A minibinder against bacterial ribosomal protein uL30

The starting design was an 89-residue minibinder that set a sheet, a helix and the loop leading into that helix against uL30, a protein of the bacterial large ribosomal subunit.

Target sequence: MSEQTPARRHKPSAASAPKGPTLKVTLVRSVIGYNRKQGEIVKGLGLRKIGHTVEVLDHPAMRGMIQKVRHMVTVADA

Starting binder: SDDFTVTFEKNTDGQKVEFIVEKQGDNVVVTINFSDPVDPDDITEDDMENAAAEQLTKVGLDPEEYDITVIANFKDGTTKTLTIPKSDD

Backbone model:
């Protein structure tokens, strides 16, 4: 099953840097009506529109940010 | 034919905002009245569109079927207006 396909010579940093367990975070509430810090966290996660999903690396700092806005998002993990 | 006006209040952790949803035919106006100091520059067009879509969904309307006007009234007297024509997507 190992396949070498060197047609595209990419450094592994882009593909391997985000590797590891991830979280899928979907925005389900508008930031309007929540405090500024919560809005900044949502935007810092890359969420713009309701229904958008971003994939973020699962580590303690990221989970900490998500916990502060968990009332505005849904989280899917394995 | 089902025109209406309804008011919602959102009050979370020190933030208070009033939403007024007025439907007239295929037009919906969503007014956002901030009761707390919010910098108008912190509120993007995406934020206003999301808030409007959320309010329309709450009253059973599909945001894609309406021409939407969003009016944000800030405590400093600033007003921001966004018009969202019916979505093609």
């Amino acid at each position: 099953m190992s396949e070498q396909t060197p047609a595209r010579r990419h450094k592994p940093s882009a593909a391997s840097a985000p590797k590891g367990p991830t979280l899928k975070v979907t925005l389900v509430r508008s930031v309007i009506g929540y405090n500024r810090k919560q809005g900044e966290i949502v935007k810092g996660l890359g969420l713009r529109k309701i229904g958008h999903t971003v994939e973020v690396l699962d580590h303690p700092a990221m989970r900490g940010m998500i916990q502060k806005v968990r009332h505005m998002v849904t989280v899917a993990d394995a | 034919s089902d025109d209406f006006t309804v008011t919602f209040e959102k009050n979370t952790d020190g933030q208070k905002v009033e939403f007024i949803v007025e439907k007239q035919g295929d037009n919906v106006v969503v007014t956002i009245n901030f009761s707390d100091p919010v910098d108008p520059d912190d509120i993007t067009e995406d934020d206003m569109e999301n808030a409007a879509a959320e309010q329309l969904t709450k009253v059973g309307l599909d945001p894609e079927e309406y021409d939407i006007t969003v009016i944000a009234n800030f405590k400093d007297g600033t007003t921001k207006t966004l018009t969202i024509p019916k979505s093609d997507d």

All structures and binding effects here, however plausible, were computed rather than measured.

The target's Ile32 sat in a hydrophobic cup formed by the binder's Phe19, Ile32, Phe34, Ile43 and Ala51. On one side, binder Lys10 and Thr12 hydrogen-bonded to the backbone of the same target loop. Elsewhere, the binder's acidic Asp42, Asp46, Asp47, Glu49 and Glu54 paired with arginines and lysines of the target.

The first candidate had tyrosine in place of binder Phe19, which rested against target Ile32. With this change, predicted binding stayed about where it was, and the starting design was kept. The tyrosine only grazed target Ile32, and binder Glu54 lost its salt bridge, but binder Val17 now met that isoleucine, perhaps compensating.

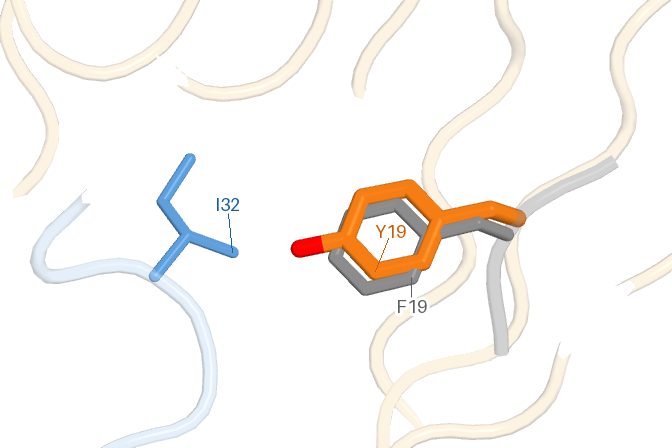
Tyrosine in place of Phe19 beside target Ile32, with the old side chain gray, the new one orange and the target blue. Here and below, any dashes link polar atoms that lie close in one sampled model; the description keeps to bonds found in a majority of the models.

Next came serine in place of Thr12, which hydrogen-bonded to the backbone of target Gly33 and leaned on target Tyr34. Set against the starting design, it was predicted to be roughly equivalent and was not adopted. Serine made the same contacts, so the threonine's methyl group probably contributed little.

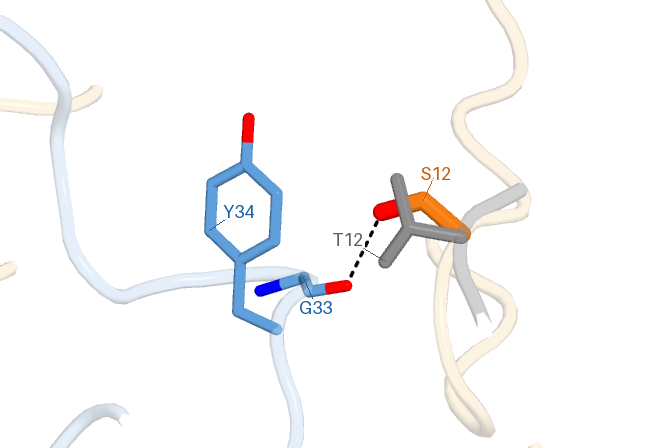
Serine in place of Thr12, with target Gly33 and Tyr34.

Histidine in place of Thr12 was then paired with threonine in place of Val17, which only brushed target Ile32 and Gly33. The predicted affinity of this candidate exceeded that of the starting design, and both changes were carried forward. His12 gave up the backbone bond but stayed against target Tyr34, reached target His71 and hydrogen-bonded to target Gln38. Thr17 remained marginal, so the ring's longer reach is the likelier explanation, though neither change was tried alone.

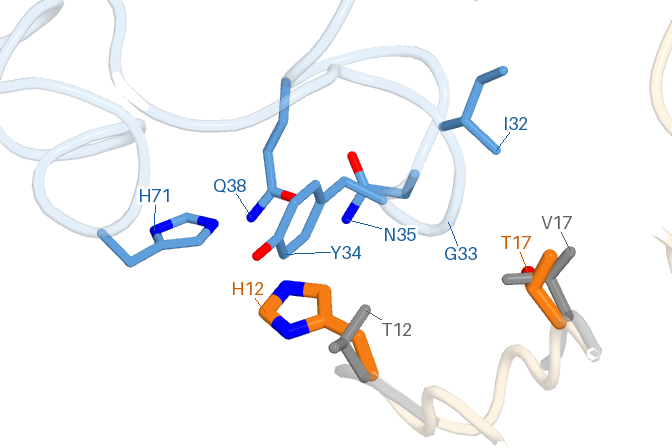
Histidine in place of Thr12 and threonine in place of Val17, near target Ile32, Tyr34, Gln38 and His71.

The following candidate put glutamate in place of Phe19, in the cup, and glutamine in place of Asn50, a helix residue that lay against target Ser30, Lys49 and Ile50 and bonded to the target backbone at Arg48 and Ile50. Relative to the best design so far, the pair greatly weakened the modelled association. No reliable bound arrangement emerged. Burying a charge or lengthening a side chain fitted to the backbone could each have been responsible.

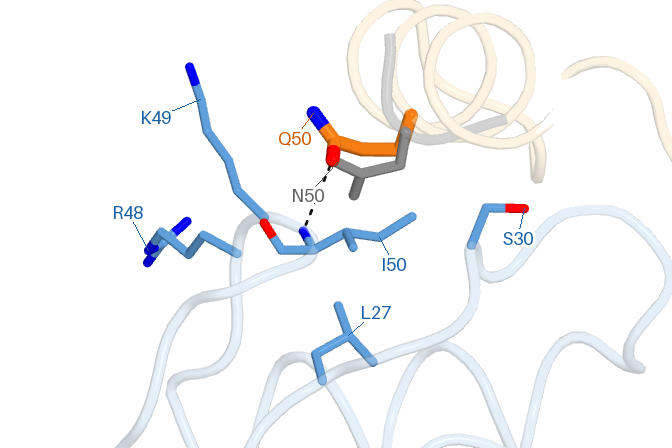
Glutamine in place of Asn50, with target Ser30, Arg48, Lys49 and Ile50.

Valine went in place of Thr79, a residue of the fifth strand with no lasting hold on the target. With this change, predicted binding went down. The valine also stayed out of contact, while binder Asp42 lost its backbone hydrogen bond to target Lys43. The contacts do not explain how the effect travelled there.

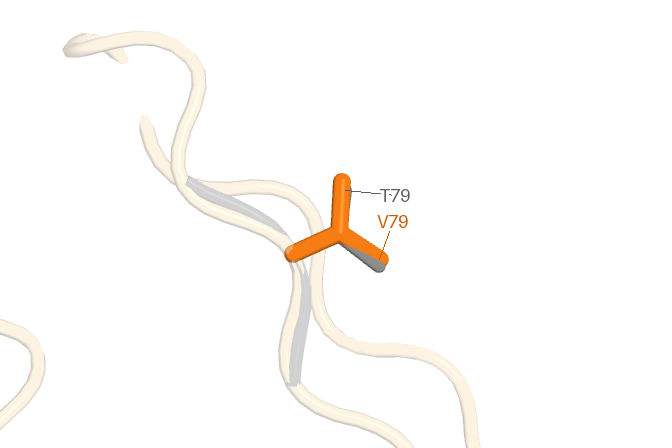
Valine in place of Thr79, with the old binder laid onto the new pose and no target residue near enough to draw.

Another candidate had glutamate in place of Lys10 and aspartate in place of His12. The lysine had bonded to the backbone of target Ile32 and lain along target Gly33 and Tyr34, while the histidine met target Tyr34, Gln38 and His71. Against the best design so far, the prediction was far worse. Glu10 fell out of contact, and Asp12 kept only target Tyr34. The first strand had apparently lost much of its grip, though this pair alone could not apportion the blame.

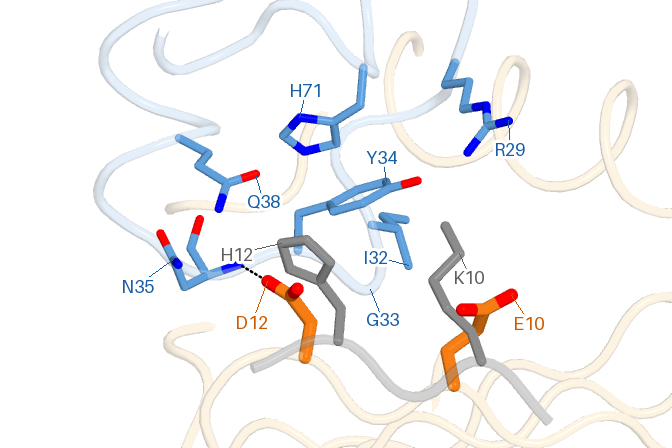
Glutamate in place of Lys10 and aspartate in place of His12, near target Ile32, Gly33, Tyr34, Gln38 and His71.

Arginine was tried in place of Glu54, which lay against target Arg29, formed a salt bridge with it and hydrogen-bonded to the backbone of target Ser30. The expected affinity trailed far behind that of the best design so far. The binder could no longer be placed with confidence, plausibly because a positive charge now faced the target's arginine.

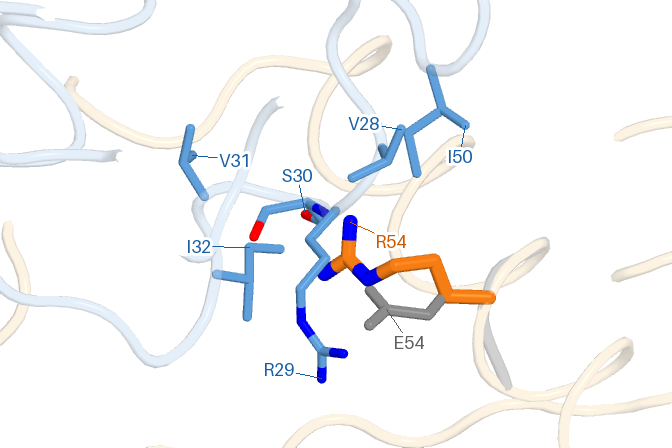
Arginine in place of Glu54, laid onto the earlier design's pose, with target Arg29, Ser30 and Ile50.

Then came glutamate in place of Thr44, a loop residue that skimmed target Lys43, together with phenylalanine in place of Asn50, the partner of the target's Arg48 and Ile50 backbone. Relative to the best design so far, these changes sharply weakened the predicted association. There was no trustworthy pose to inspect. I suspect the phenyl ring, which is bulky and cannot replace the amide's hydrogen bonds, but the glutamate may have contributed.

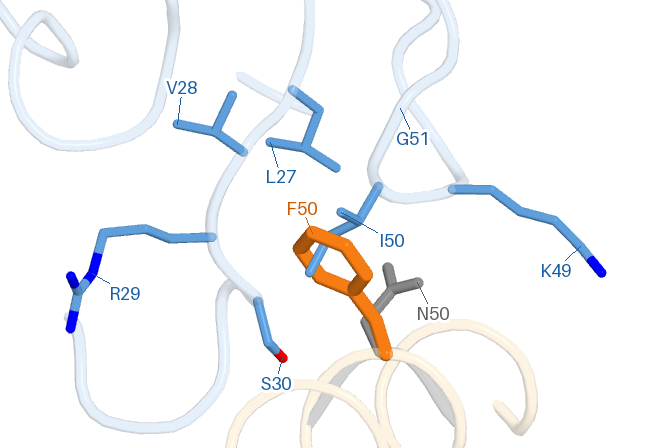
Phenylalanine in place of Asn50, laid onto the earlier design's pose, with target Ser30, Lys49 and Ile50.

Threonine in place of Gln15, which by now hydrogen-bonded to the backbone of target Tyr34, was combined with tryptophan in place of Glu54, the partner of target Arg29 and Ser30. With both made, computed binding fell steeply. The complex had no dependable geometry, and the loss of either residue's polar contacts might have been the cause.

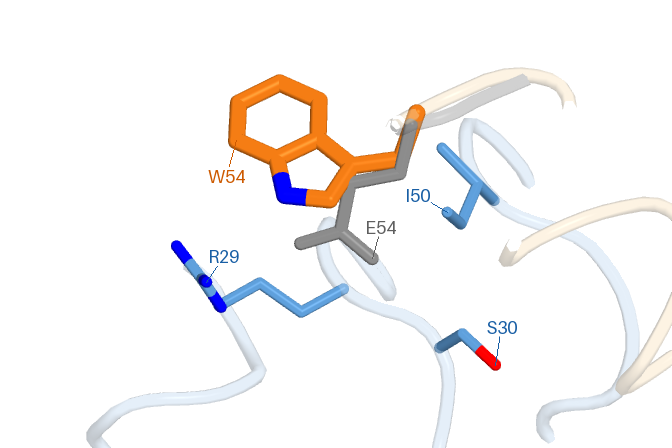
Tryptophan in place of Glu54, laid onto the earlier design's pose, with target Arg29, Ser30 and Ile50.

Tryptophan in place of Glu54 was also tried alone, leaving Gln15 intact. Compared with the best design so far, it was predicted to be far worse, again without a settled pose. This change was therefore enough to do the damage. Since neither arginine nor tryptophan served, the site facing target Arg29 and Ser30 seems to favor a carboxylate, and may also dislike bulk.

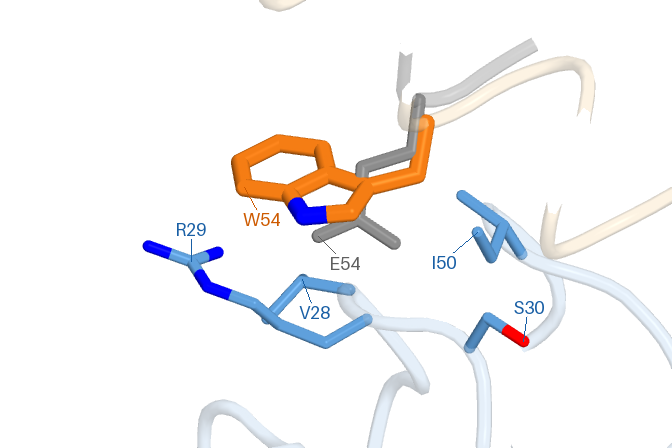
Tryptophan in place of Glu54, with target Val28, Arg29, Ser30 and Ile50.

The next candidate had valine in place of Gln15, the partner of target Tyr34, and glutamate in place of Asp47. That aspartate made a backbone hydrogen bond to target Ser30, touched target Val31 and Ile32, and paired with target Lys43. The modelled affinity fell short of that of the best design so far. Glu47 kept the salt bridge and packing but lost the hydrogen bond, and Val15 only brushed target Gly33. Binder His12 and Asp46 also slipped from target Gln38 and Lys49, respectively, so several small losses may have added up.

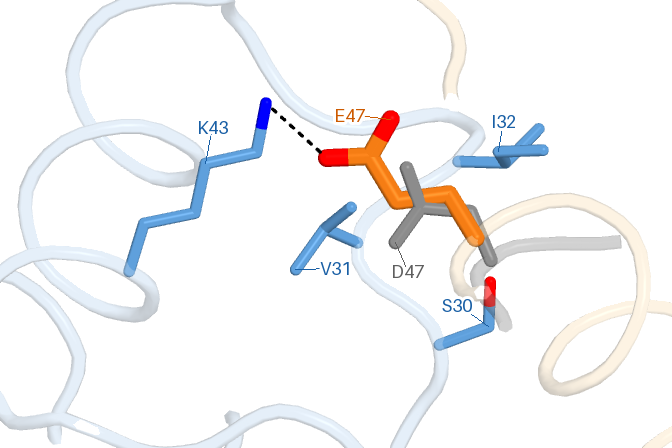
Glutamate in place of Asp47, with target Ser30, Val31, Ile32 and Lys43.

Proline in place of Asp2 and lysine in place of Asp62 altered loop positions that had no persistent contact with the target. Relative to the best design so far, they strengthened the predicted association, and both were carried forward. Neither new residue engaged the target, so the contacts offer no explanation. Trimming the charge of a very acidic binder might have helped its fold, but that is conjecture.

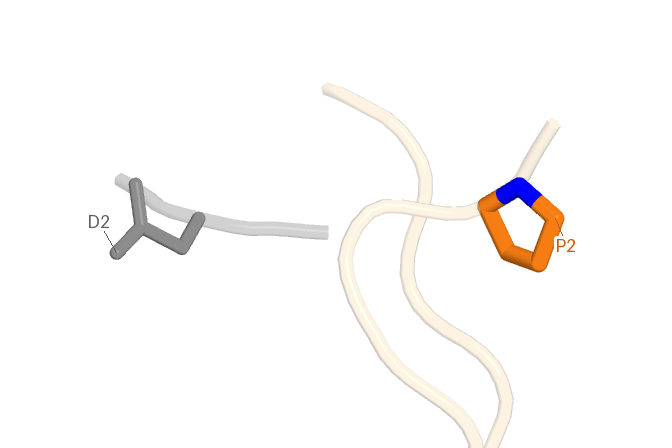
Proline in place of Asp2, with the old binder laid onto the new pose and no target residue near enough to draw.

Phenylalanine then went in place of Asp42, the loop residue that formed a salt bridge with target Arg36 and a backbone hydrogen bond to target Lys43. With this change, predicted binding went up, and it was kept. The backbone bond survived, and the ring lay across Arg36, Gly39, Glu40 and Lys43 of the target helix, while binder Glu54 gained contact with target Ile50. Glycine leaves a hollow on a helix surface, and covering it was probably worth more than an exposed salt bridge.

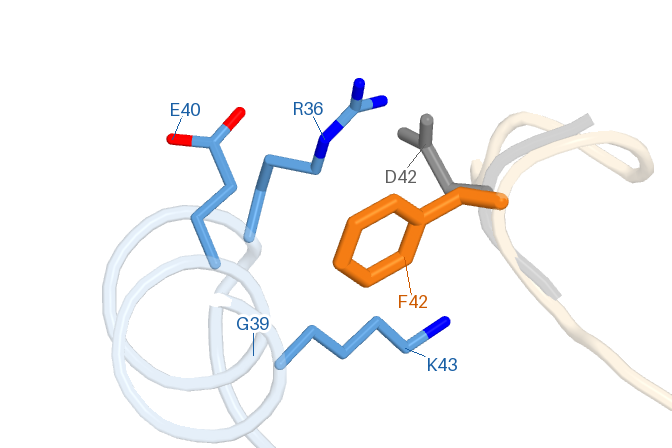
Phenylalanine in place of Asp42, with target Arg36, Gly39, Glu40 and Lys43.

Asparagine in place of Phe42 exchanged that ring on the target helix for a small amide. Set against the best design so far, the computed result was far worse. Asn42 hardly reached target Arg36 and Lys43, and binder Glu54 left target Ile50. Presumably the amide offered neither the ring's surface nor the aspartate's charge.

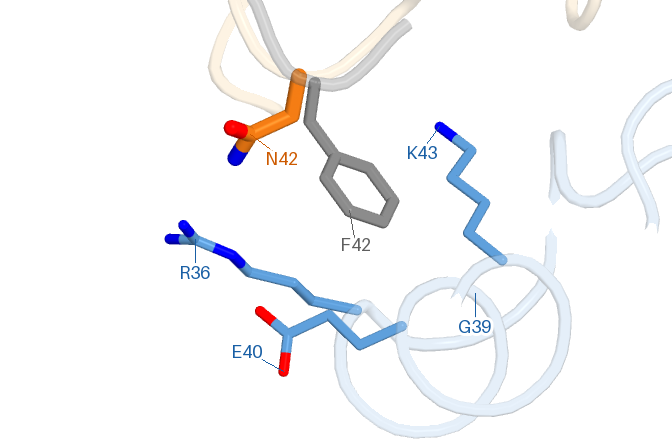
Asparagine in place of Phe42, with target Arg36, Gly39, Glu40 and Lys43.

Glutamate in place of Asp47 returned on its own, at the position that met target Ser30, Val31, Ile32 and Lys43. The predicted affinity trailed that of the best design so far. Once more the salt bridge and packing persisted while the backbone bond to target Ser30 disappeared, suggesting that length matters here even when charge is conserved.

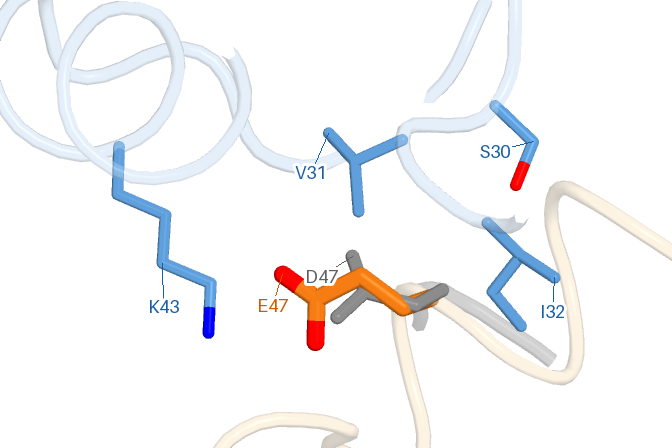
Glutamate in place of Asp47, beside target Ser30, Val31, Ile32 and Lys43.

Aspartate in place of Phe42, the ring on the target helix, was paired with tyrosine in place of Glu49, which by then only grazed target Lys49. Relative to the best design so far, the pair greatly weakened the computed association. Asp42 regained its salt bridge to target Arg36 without the ring's packing, and Tyr49 found no stable partner. Binder Asp46 lost a salt bridge to target Lys49, and binder Glu54 left target Ile50. Removing the ring probably explains part of the drop, and the tyrosine may have added to it.

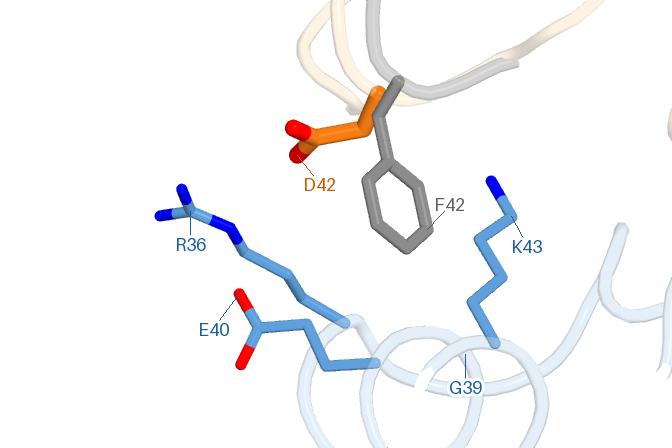
Aspartate in place of Phe42, with target Arg36, Gly39, Glu40 and Lys43.

Glutamate in place of Lys10 was next made alone, removing the side chain that ran along the target from Ile32 to Tyr34. With this change, predicted binding stayed roughly put, and the lysine was retained. Glu10 had no lasting contact, and binder His12 and Asp13 lost hydrogen bonds to target Gln38 and Asn35, although the histidine picked up target Gly33. Those bonds were apparently dispensable. This points to Asp12 as the trouble in the earlier pairing, with the caveat that the surrounding design had since changed.

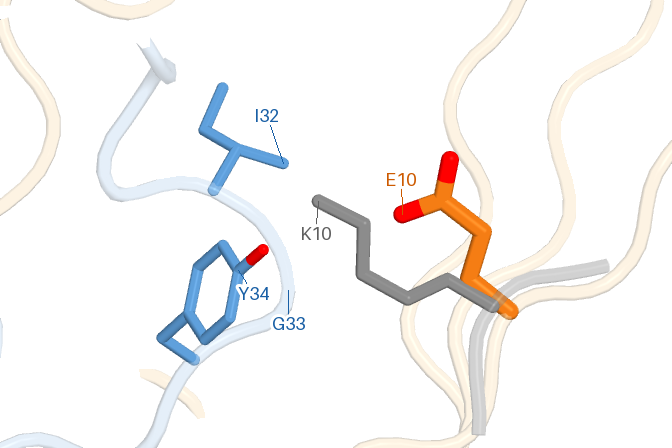
Glutamate in place of Lys10, with target Ile32, Gly33 and Tyr34.

Another candidate put methionine in place of Thr17, which skimmed target Ile32 and Gly33, and asparagine in place of Phe34, part of the cup around that isoleucine. Against the best design so far, it was predicted to be far worse. Met17 settled onto both target residues, but Asn34 made no stable contact and binder Phe19 came away from target Ile32. Binder Asp46 also lost its salt bridge to target Lys49, and binder Glu54 its contact with target Ile50. Most likely the polar residue disrupted the cup beyond what methionine could repair.

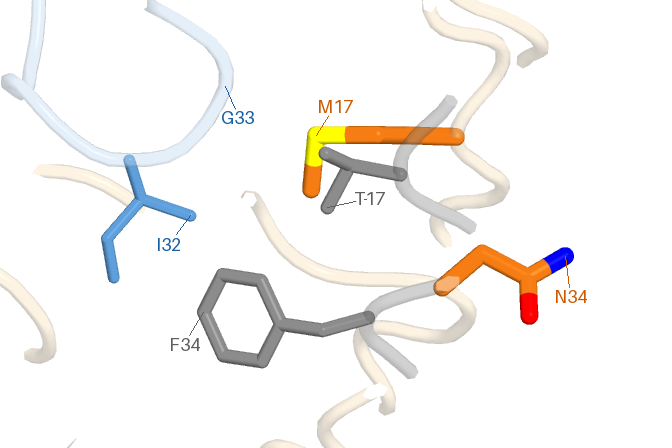
Methionine in place of Thr17 and asparagine in place of Phe34, with target Ile32 and Gly33.

Proline in place of Thr5, a first-strand residue outside the interface, came with aspartate in place of Phe42, which covered the target helix. The expected affinity was below that of the best design so far. Pro5 stayed out of contact, Asp42 again traded the ring's packing for a salt bridge with target Arg36, and binder Glu54 left target Ile50. Losing the ring could account for this, leaving the proline's effect unknown.

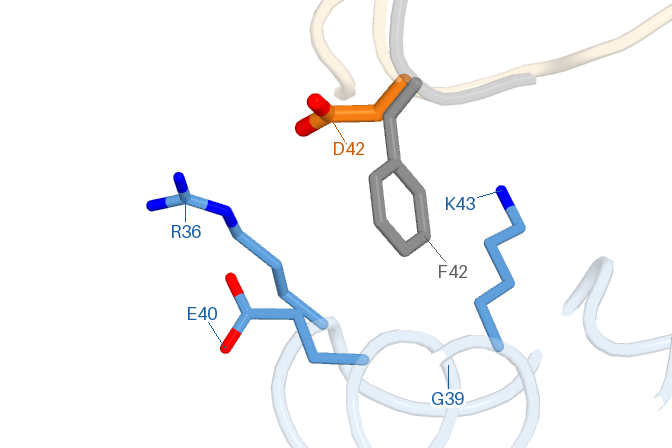
Aspartate in place of Phe42, beside target Arg36, Gly39, Glu40 and Lys43.

The best design overall carried Pro2, His12, Thr17, Phe42 and Lys62. It was predicted to bind far better than the starting design, with a confidently modelled interface.

Final binder: SPDFTVTFEKNHDGQKTEFIVEKQGDNVVVTINFSDPVDPDFITEDDMENAAAEQLTKVGLKPEEYDITVIANFKDGTTKTLTIPKSDD

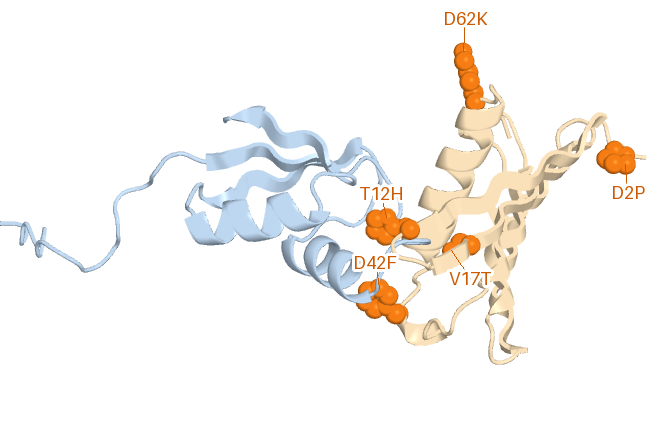
The whole final complex, with the target pale blue, the binder pale orange and side chains that differ from the start as orange spheres.

The predictions favor a binder that encloses target Ile32 in hydrophobic side chains, here the binder's Phe19, Ile32, Phe34, Ile43 and Ala51, and lays an aromatic ring from position 42 over target Gly39. Along the binder helix they favor polar residues that fit the target's backbone and basic side chains: a short aspartate at 47, glutamate at 54 and probably asparagine at 50, which was only ever changed alongside another residue. At binder position 12 they appear to prefer histidine against target Tyr34, whereas position 10 proved more forgiving than its contacts suggested.

The predictions argue against a bulky or positive residue at binder position 54, a longer acid at 47 and a small polar residue at 42. Less certainly, because those changes came in pairs, they also disfavor an acid at 12 and strongly polar side chains in the cup at 19 or 34, although tyrosine at 19 was tolerated.